# Mutating a minibinder against a group II intron maturase domain

The target was a bacterial group II intron maturase-specific domain-containing protein.

Target sequence: MSGMLWEQKGKRLFYLQRHPSQKSMKRIRSKVRELTARSVCHEDSVAIIAKLNPVLRGWGNYFRTGNASKQFNQLDGYVWQRLRTLRVKRKGRNLRPGEAERWSREYFWSLGLHQLRGTICYPERAFFKEAA

Starting binder: DDDDDDDGISFEVEDPRQGFTFTFFLARALEPRARRNPRLVRRFLRQVLRAIDRANRRGGGSDAAMARLVRRLERLLARFVRRLRAAQ

The predicted pose of the binder on its target:
Amino acid sequence: MSGMLWEQKGKRLFYLQRHPSQKSMKRIRSKVRELTARSVCHEDSVAIIAKLNPVLRGWGNYFRTGNASKQFNQLDGYVWQRLRTLRVKRKGRNLRPGEAERWSREYFWSLGLHQLRGTICYPERAFFKEAA
Amino acid sequence: DDDDDDDGISFEVEDPRQGFTFTFFLARALEPRARRNPRLVRRFLRQVLRAIDRANRRGGGSDAAMARLVRRLERLLARFVRRLRAAQ
């Protein structure tokens, strides 16, 4: 939100937000899918993360000055699910009950995976607040 | 976290070239006026689309270009709200 809005009983009467489009979300998910394809399931997770991070940082930097928290949360979750699926695939029939739970979001963050949600720069510091 | 209006209506307009969706929120108090005045709503949305198209023709995408576009869209929104409040 930028610019001052009329208020009624502490609620804003109108405002504007901007966020990644659905098409942009589909494109980034497709790129993540490409980088986490089944064909790389035997690659080291750190190596896969090293290829993901520039893509995630570039996409995230473009959108982080808007109202992207929902979309960033969604993409963080998608990337996590893709990476976890590759680890499950790598184990194959050797996967033991409960073993997949060790591949948490925190596990991949400890390996250096970029977290989008923490990079949001909310609009209140932008020119948008001066328009009212 | 800065979506604090769950009561009301919203209008979404996509900028496919730059990959953004703009969402314009109106509080519940304004919803009946918007519903009664569809021609004002259509005029507002047309003006928004034209502003987005103009910004893209000027090479939009930089932070400065986006800031200018947002300021223009906020002015359009404010004018639209004034017209809604003046309408029956």

All structures and binding effects here came from computational prediction, not from laboratory experiments.

## Mutant 1

In silico, the affinity of p.Met66Leu + p.Glu74Lys declined relative to the starting design, which remained the baseline. Leu66 rested against target Arg18, as methionine had. Glu74 had only grazed target Ser2, Gly3 and Leu16, whereas lysine reached Phe128. These contacts did not explain the decline.

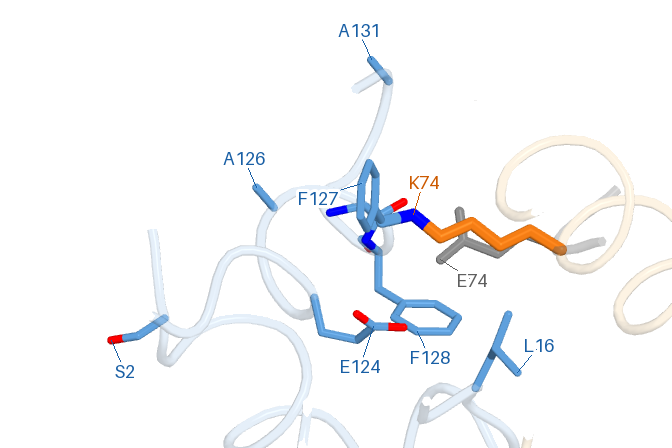
Binder p.Glu74Lys near target Ser2, Leu16 and Phe128, with the old side chain gray, the new one orange and target residues blue. In every panel, a dashed line is a polar contact in that particular model; a bond that most other predictions lack is treated as absent in the text.

## Mutant 2

For p.Leu77Lys + p.Arg85Lys, the model expected binding to fall sharply, and it could not place the binder reliably. Both positions lay in binder helix 4, where Leu77 had covered target Phe14 and Tyr15 and Arg85 had only brushed Leu13. A charge against those aromatic rings was the likelier problem.

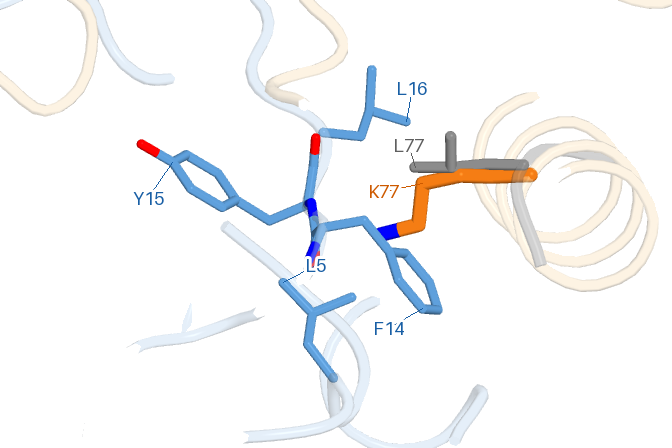
Binder p.Leu77Lys, overlaid on the baseline pose, near target Phe14 and Tyr15.

## Mutant 3

With p.Asp1Gln + p.Leu26Ile introduced, predicted affinity held steady, and the baseline stayed. Neither residue at the binder's N-terminus made a lasting contact, and both isomers at position 26 merely skimmed target Leu13 and Phe14. Binder Val70 and Glu74 gained packing on target Arg18 and Leu16, respectively, without evident benefit.

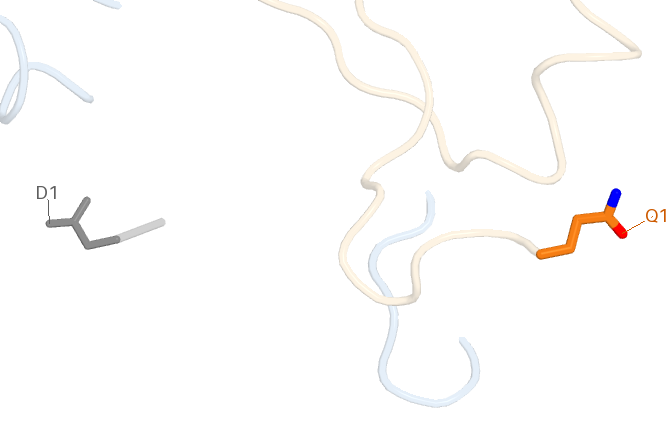
Binder p.Asp1Gln, with the old binder overlaid on the new pose and no target residue close enough to draw.

## Mutant 4

The computed affinity of p.Phe20Trp + p.Leu77Tyr improved, making it the new baseline. On binder strand 2, Phe20 had nestled among target Arg18, His19, Tyr62 and Phe63. Tryptophan kept those neighbors, reached Gly66 and hydrogen-bonded to Tyr62, something a phenyl ring cannot do.

Tyr77 covered target Phe14 and Tyr15 as leucine had, while the binder shifted and its Leu73 left target Leu16. The larger indole plausibly drove the gain, though neither mutation was tested alone.

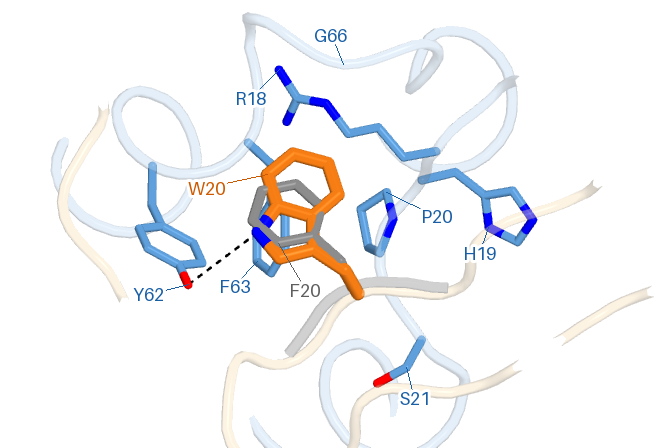
Binder p.Phe20Trp among target Arg18, His19, Tyr62, Phe63 and Gly66.

## Mutant 5

For p.Trp20Ala + p.Arg85Ser, binding was expected to fall steeply. Alanine hardly reached the site tryptophan had filled. The binder moved, and its Gln18 lost its hydrogen bonds to target Tyr62, although its Met66 now leaned on that ring. Position 85 had no stable contact before or after, which pointed to the missing indole.

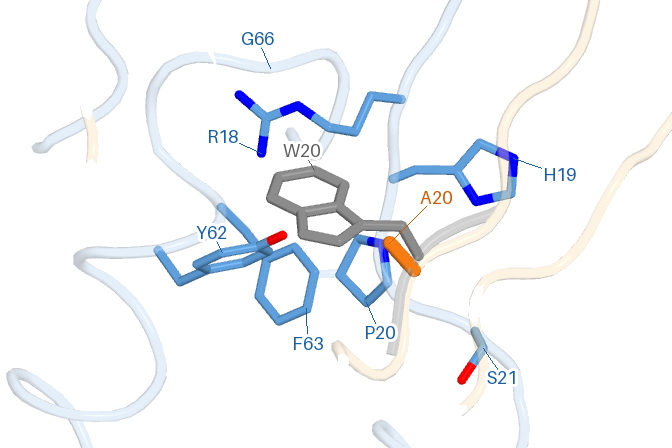
Binder p.Trp20Ala among target His19, Ser21, Tyr62 and Phe63.

## Mutant 6

With p.Asp2Gln + p.Glu14Tyr introduced, modelled affinity dropped far below the baseline. Neutral glutamine gave up the salt bridge from binder Asp2 to target Lys9. On strand 1, Tyr14 kept glutamate's contact with target Ser21 and added Lys23, and the pose changed. Removing acidic groups near these lysines may have been costly.

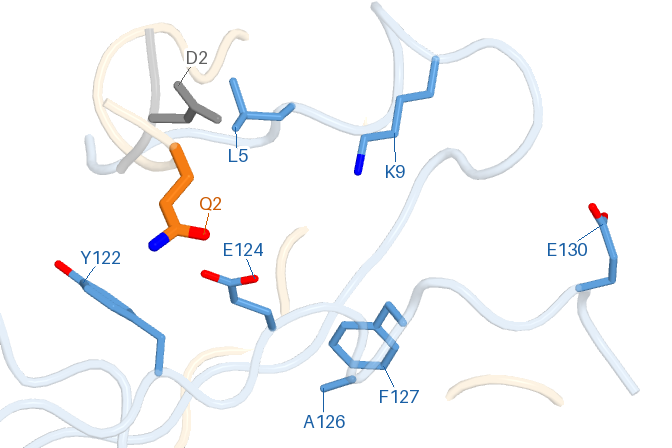
Binder p.Asp2Gln near target Lys9 and Tyr122.

## Mutant 7

In silico, the affinity of p.Asp3Glu + p.Glu14Leu + p.Phe22Met declined severely, leaving no dependable pose. Binder Asp3 had lacked a lasting contact, but Glu14 had touched target Ser21, and Phe22 had lain against Leu16 and Arg18. Flexible methionine may have been a poor substitute for a flat ring, or losing glutamate may have hurt.

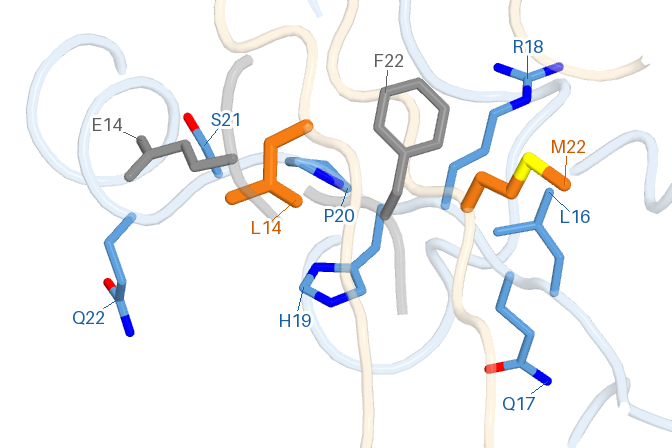
Binder p.Glu14Leu and p.Phe22Met, overlaid on the baseline pose, near target Leu16, Arg18 and Ser21.

## Mutant 8

For p.Phe22Glu + p.Tyr77Asn, the model expected a large fall in binding and settled on no convincing complex. The original rings had covered target Leu16 and Arg18 from position 22, and Phe14 and Tyr15 from position 77. Smaller, polar replacements probably sacrificed too much hydrophobic burial.

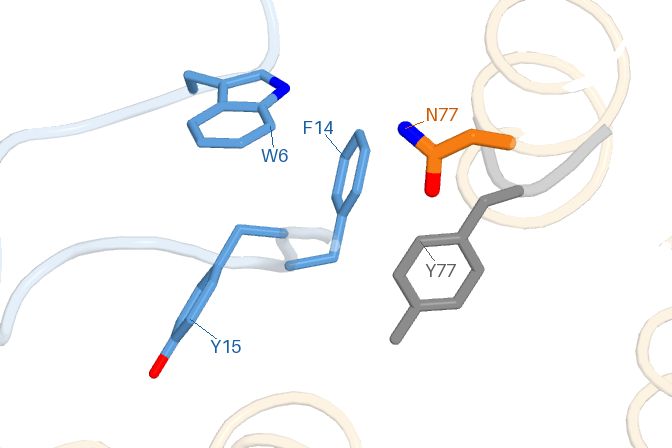
Binder p.Tyr77Asn, overlaid on the baseline pose, near target Phe14 and Tyr15.

## Mutant 9

With p.Thr21Val + p.Val81Ile introduced, predicted affinity fell sharply, and the binder's placement became uncertain. Thr21 had lain against target His19 and paired with its backbone, while Val81 had touched target Phe14. One mutation exchanged a hydroxyl for a methyl and the other added a carbon. The old contacts did not explain so large an effect.

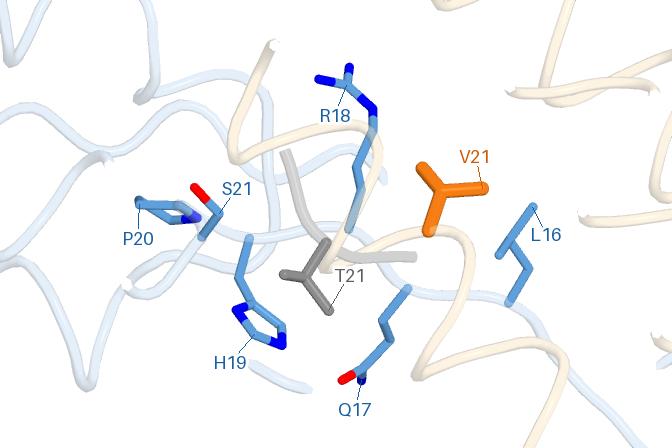
Binder p.Thr21Val, overlaid on the baseline pose, beside target His19.

## Mutant 10

The computed affinity of p.Asp4Trp + p.Gln18Ile + p.Val81Tyr sank well below the baseline. Previously unengaged, position 4 now met target Arg12 and Tyr15, and Tyr81 extended from target Phe14 to Leu13. Ile18 kept the backbone hydrogen bond to target Tyr62 but lost glutamine's side-chain bond.

As the binder shifted, its Pro16 met target Lys23 and its Tyr77 left target Tyr15. The added bulk may have disturbed the existing fit.

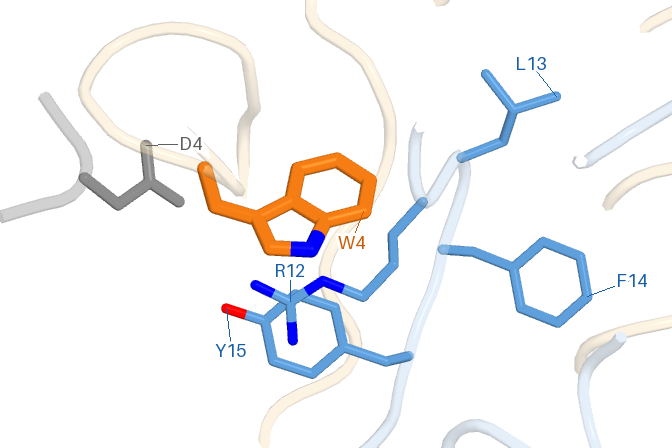
Binder p.Asp4Trp near target Arg12 and Tyr15, with the old binder overlaid on the new pose.

## Mutant 11

For p.Asp2Tyr + p.Thr21Phe + p.Gly61Ile, binding was expected to fall heavily, and no trustworthy pose emerged. The mutations removed the acid that had paired with target Lys9, put a ring where threonine had met His19, and enlarged a loop glycine lying just beside target Tyr62. Any of these could have contributed.

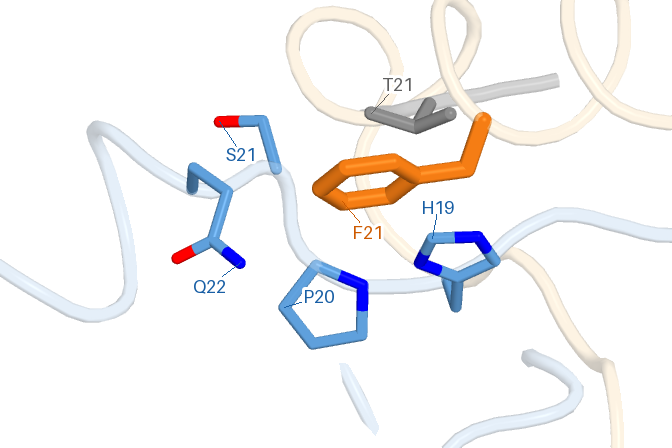
Binder p.Thr21Phe, overlaid on the baseline pose, near target His19 and Pro20.

## Mutant 12

With p.Glu14His + p.Thr21Tyr + p.Ala27Phe introduced, modelled affinity plunged, and the docking was unreliable. Binder Glu14 had touched target Ser21, while Thr21 and Ala27 had paired with the backbones of target His19 and Leu13. Large rings might have crowded that strand pairing, though crowding would not account for the earlier valine at position 21.

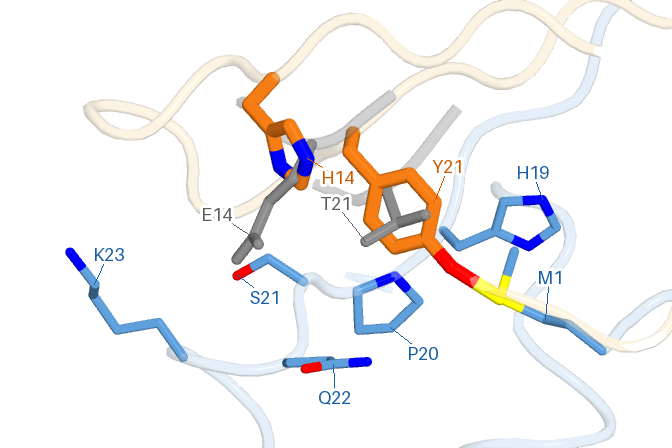
Binder p.Thr21Tyr and p.Glu14His near target His19, Ser21 and Lys23.

## Mutant 13

In silico, the affinity of p.Phe25Val + p.Met66Gln + p.Tyr77Val improved, and this mutant became the baseline. Val25 kept its backbone pairing and packing with target Tyr15 but no longer reached Gln17. Gln66 gave up methionine's contact with target Arg18, and Val77 retained Phe14 while releasing Tyr15.

The binder repositioned, and its Asp7 now lay against target Tyr15 and hydrogen-bonded to it. Trimming the rings may have made room, and valine also suits β-strands, but no single mutation could be credited.

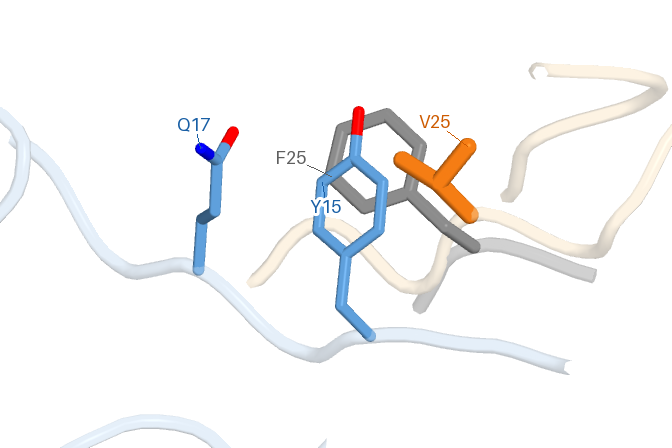
Binder p.Phe25Val beside target Tyr15 and Gln17.

## Mutant 14

For p.Val70Gln + p.Val77Tyr, the model expected binding to fall. In helix 4, Val70 had only skimmed target Leu16 and Arg18, whereas glutamine hydrogen-bonded to Arg18. Tyr77 regained target Tyr15 alongside Phe14. The extra contacts did not explain the decline, though tyrosine may have suited the repositioned binder less well.

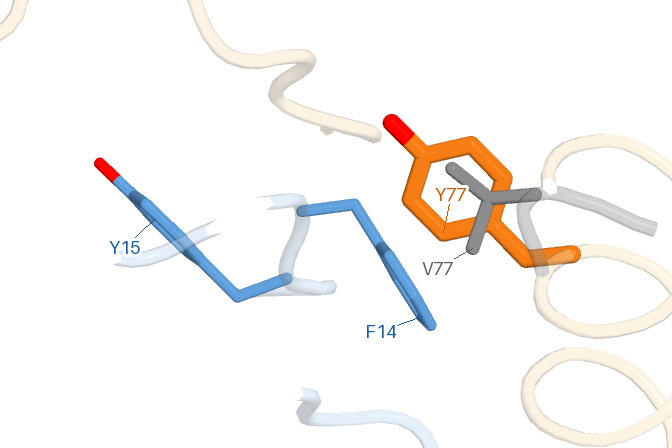
Binder p.Val77Tyr beside target Phe14 and Tyr15.

## Mutant 15

With p.Glu12Gln + p.Glu14Leu + p.Ala27Phe introduced, predicted affinity fell drastically, with no credible binding mode. The glutamates had made only glancing contact around target His19, Ser21 and Gln22, while Ala27 had sat against Leu13. Crowding at position 27 was plausible, as was a weaker attraction to the positively charged target.

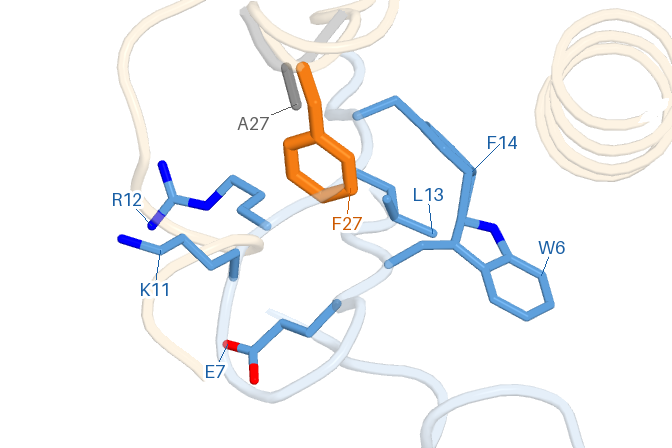
Binder p.Ala27Phe, overlaid on the baseline pose, near target Arg12 and Leu13.

## Mutant 16

The computed affinity of p.Thr21Leu + p.Leu73Phe + p.Glu74Gln declined steeply, and the complex was poorly defined. Binder Leu73 had only brushed target Leu16, but Glu74 had rested on target Met4 and hydrogen-bonded to its backbone. Neutralizing it may have hurt, as may replacing the small, polar threonine beside target His19.

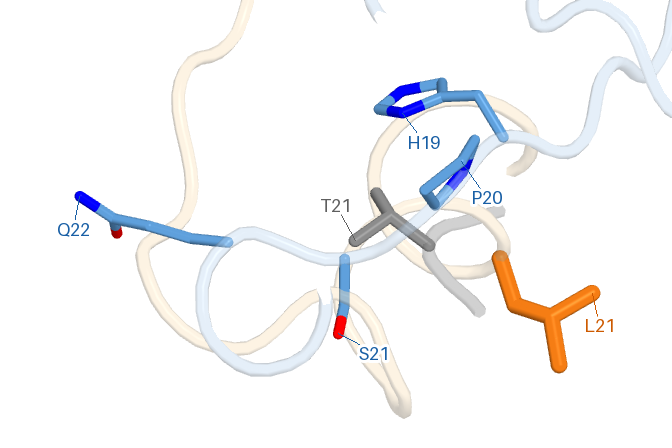
Binder p.Thr21Leu, overlaid on the baseline pose, near target His19 and Pro20.

## Mutant 17

For p.Asp7Pro + p.Phe22Tyr + p.Val70Gln, binding was expected to hold, so the baseline stayed. Proline lost aspartate's hold on target Tyr15. Tyr22 preserved the packing on target Leu16 and Arg18, which position 70 still only grazed. Binder Gln66 gained hydrogen bonds to target Arg18 and Tyr62, while Thr23 lost its bond to target His19. These changes may have offset one another.

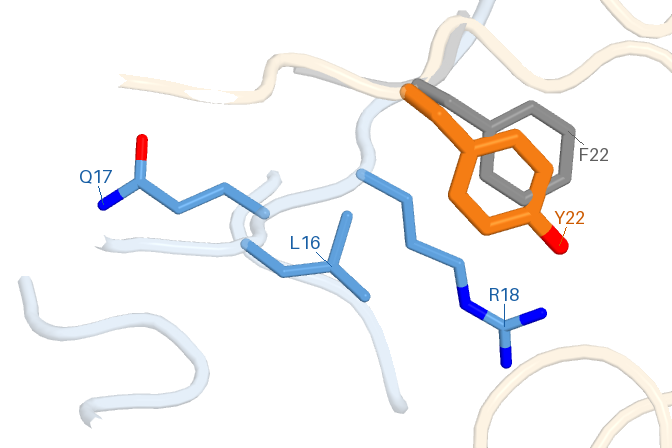
Binder p.Phe22Tyr beside target Leu16 and Arg18.

## The final design

Mutant 13 was the best overall, with a confidently modelled interface and far better predicted binding than the start. Its net changes were p.Phe20Trp + p.Phe25Val + p.Met66Gln + p.Leu77Val.

Final binder: DDDDDDDGISFEVEDPRQGWTFTFVLARALEPRARRNPRLVRRFLRQVLRAIDRANRRGGGSDAAQARLVRRLERLVARFVRRLRAAQ

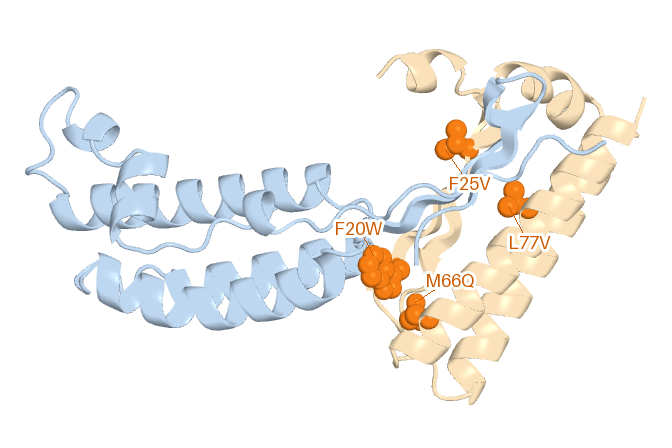
The final complex, with the target pale blue, the binder pale orange and side chains that differ from the start as orange spheres.

## What the target wants

The predictions favored a binder strand pairing its backbone, through residues 19, 21, 23, 25 and 27, with the target from Ser21 back to Leu13. Along that strand, they favored tryptophan at 20 against target Tyr62 and Phe63, and aromatic rings at 22 and 24 over target Leu16. Compact residues suited the other face: Thr21 and Thr23 by target His19, Val25 by Tyr15 and Ala27 by Leu13.

Target Phe14 was best served by the binder's small hydrophobic Val77, Ala78 and Val81. At the edges, binder Asp3 formed salt bridges with target Arg12 and Arg125, and binder Asp7 and Glu74 hydrogen-bonded to target Tyr15 and Met4, respectively.

The predictions argued against alanine at binder position 20, a nonaromatic residue at 22, lysine or asparagine at 77, enlarging 27 or 81, and replacing Asp2, Glu14 or Thr21. All these mutations came with others, so the individual warnings remained inferences.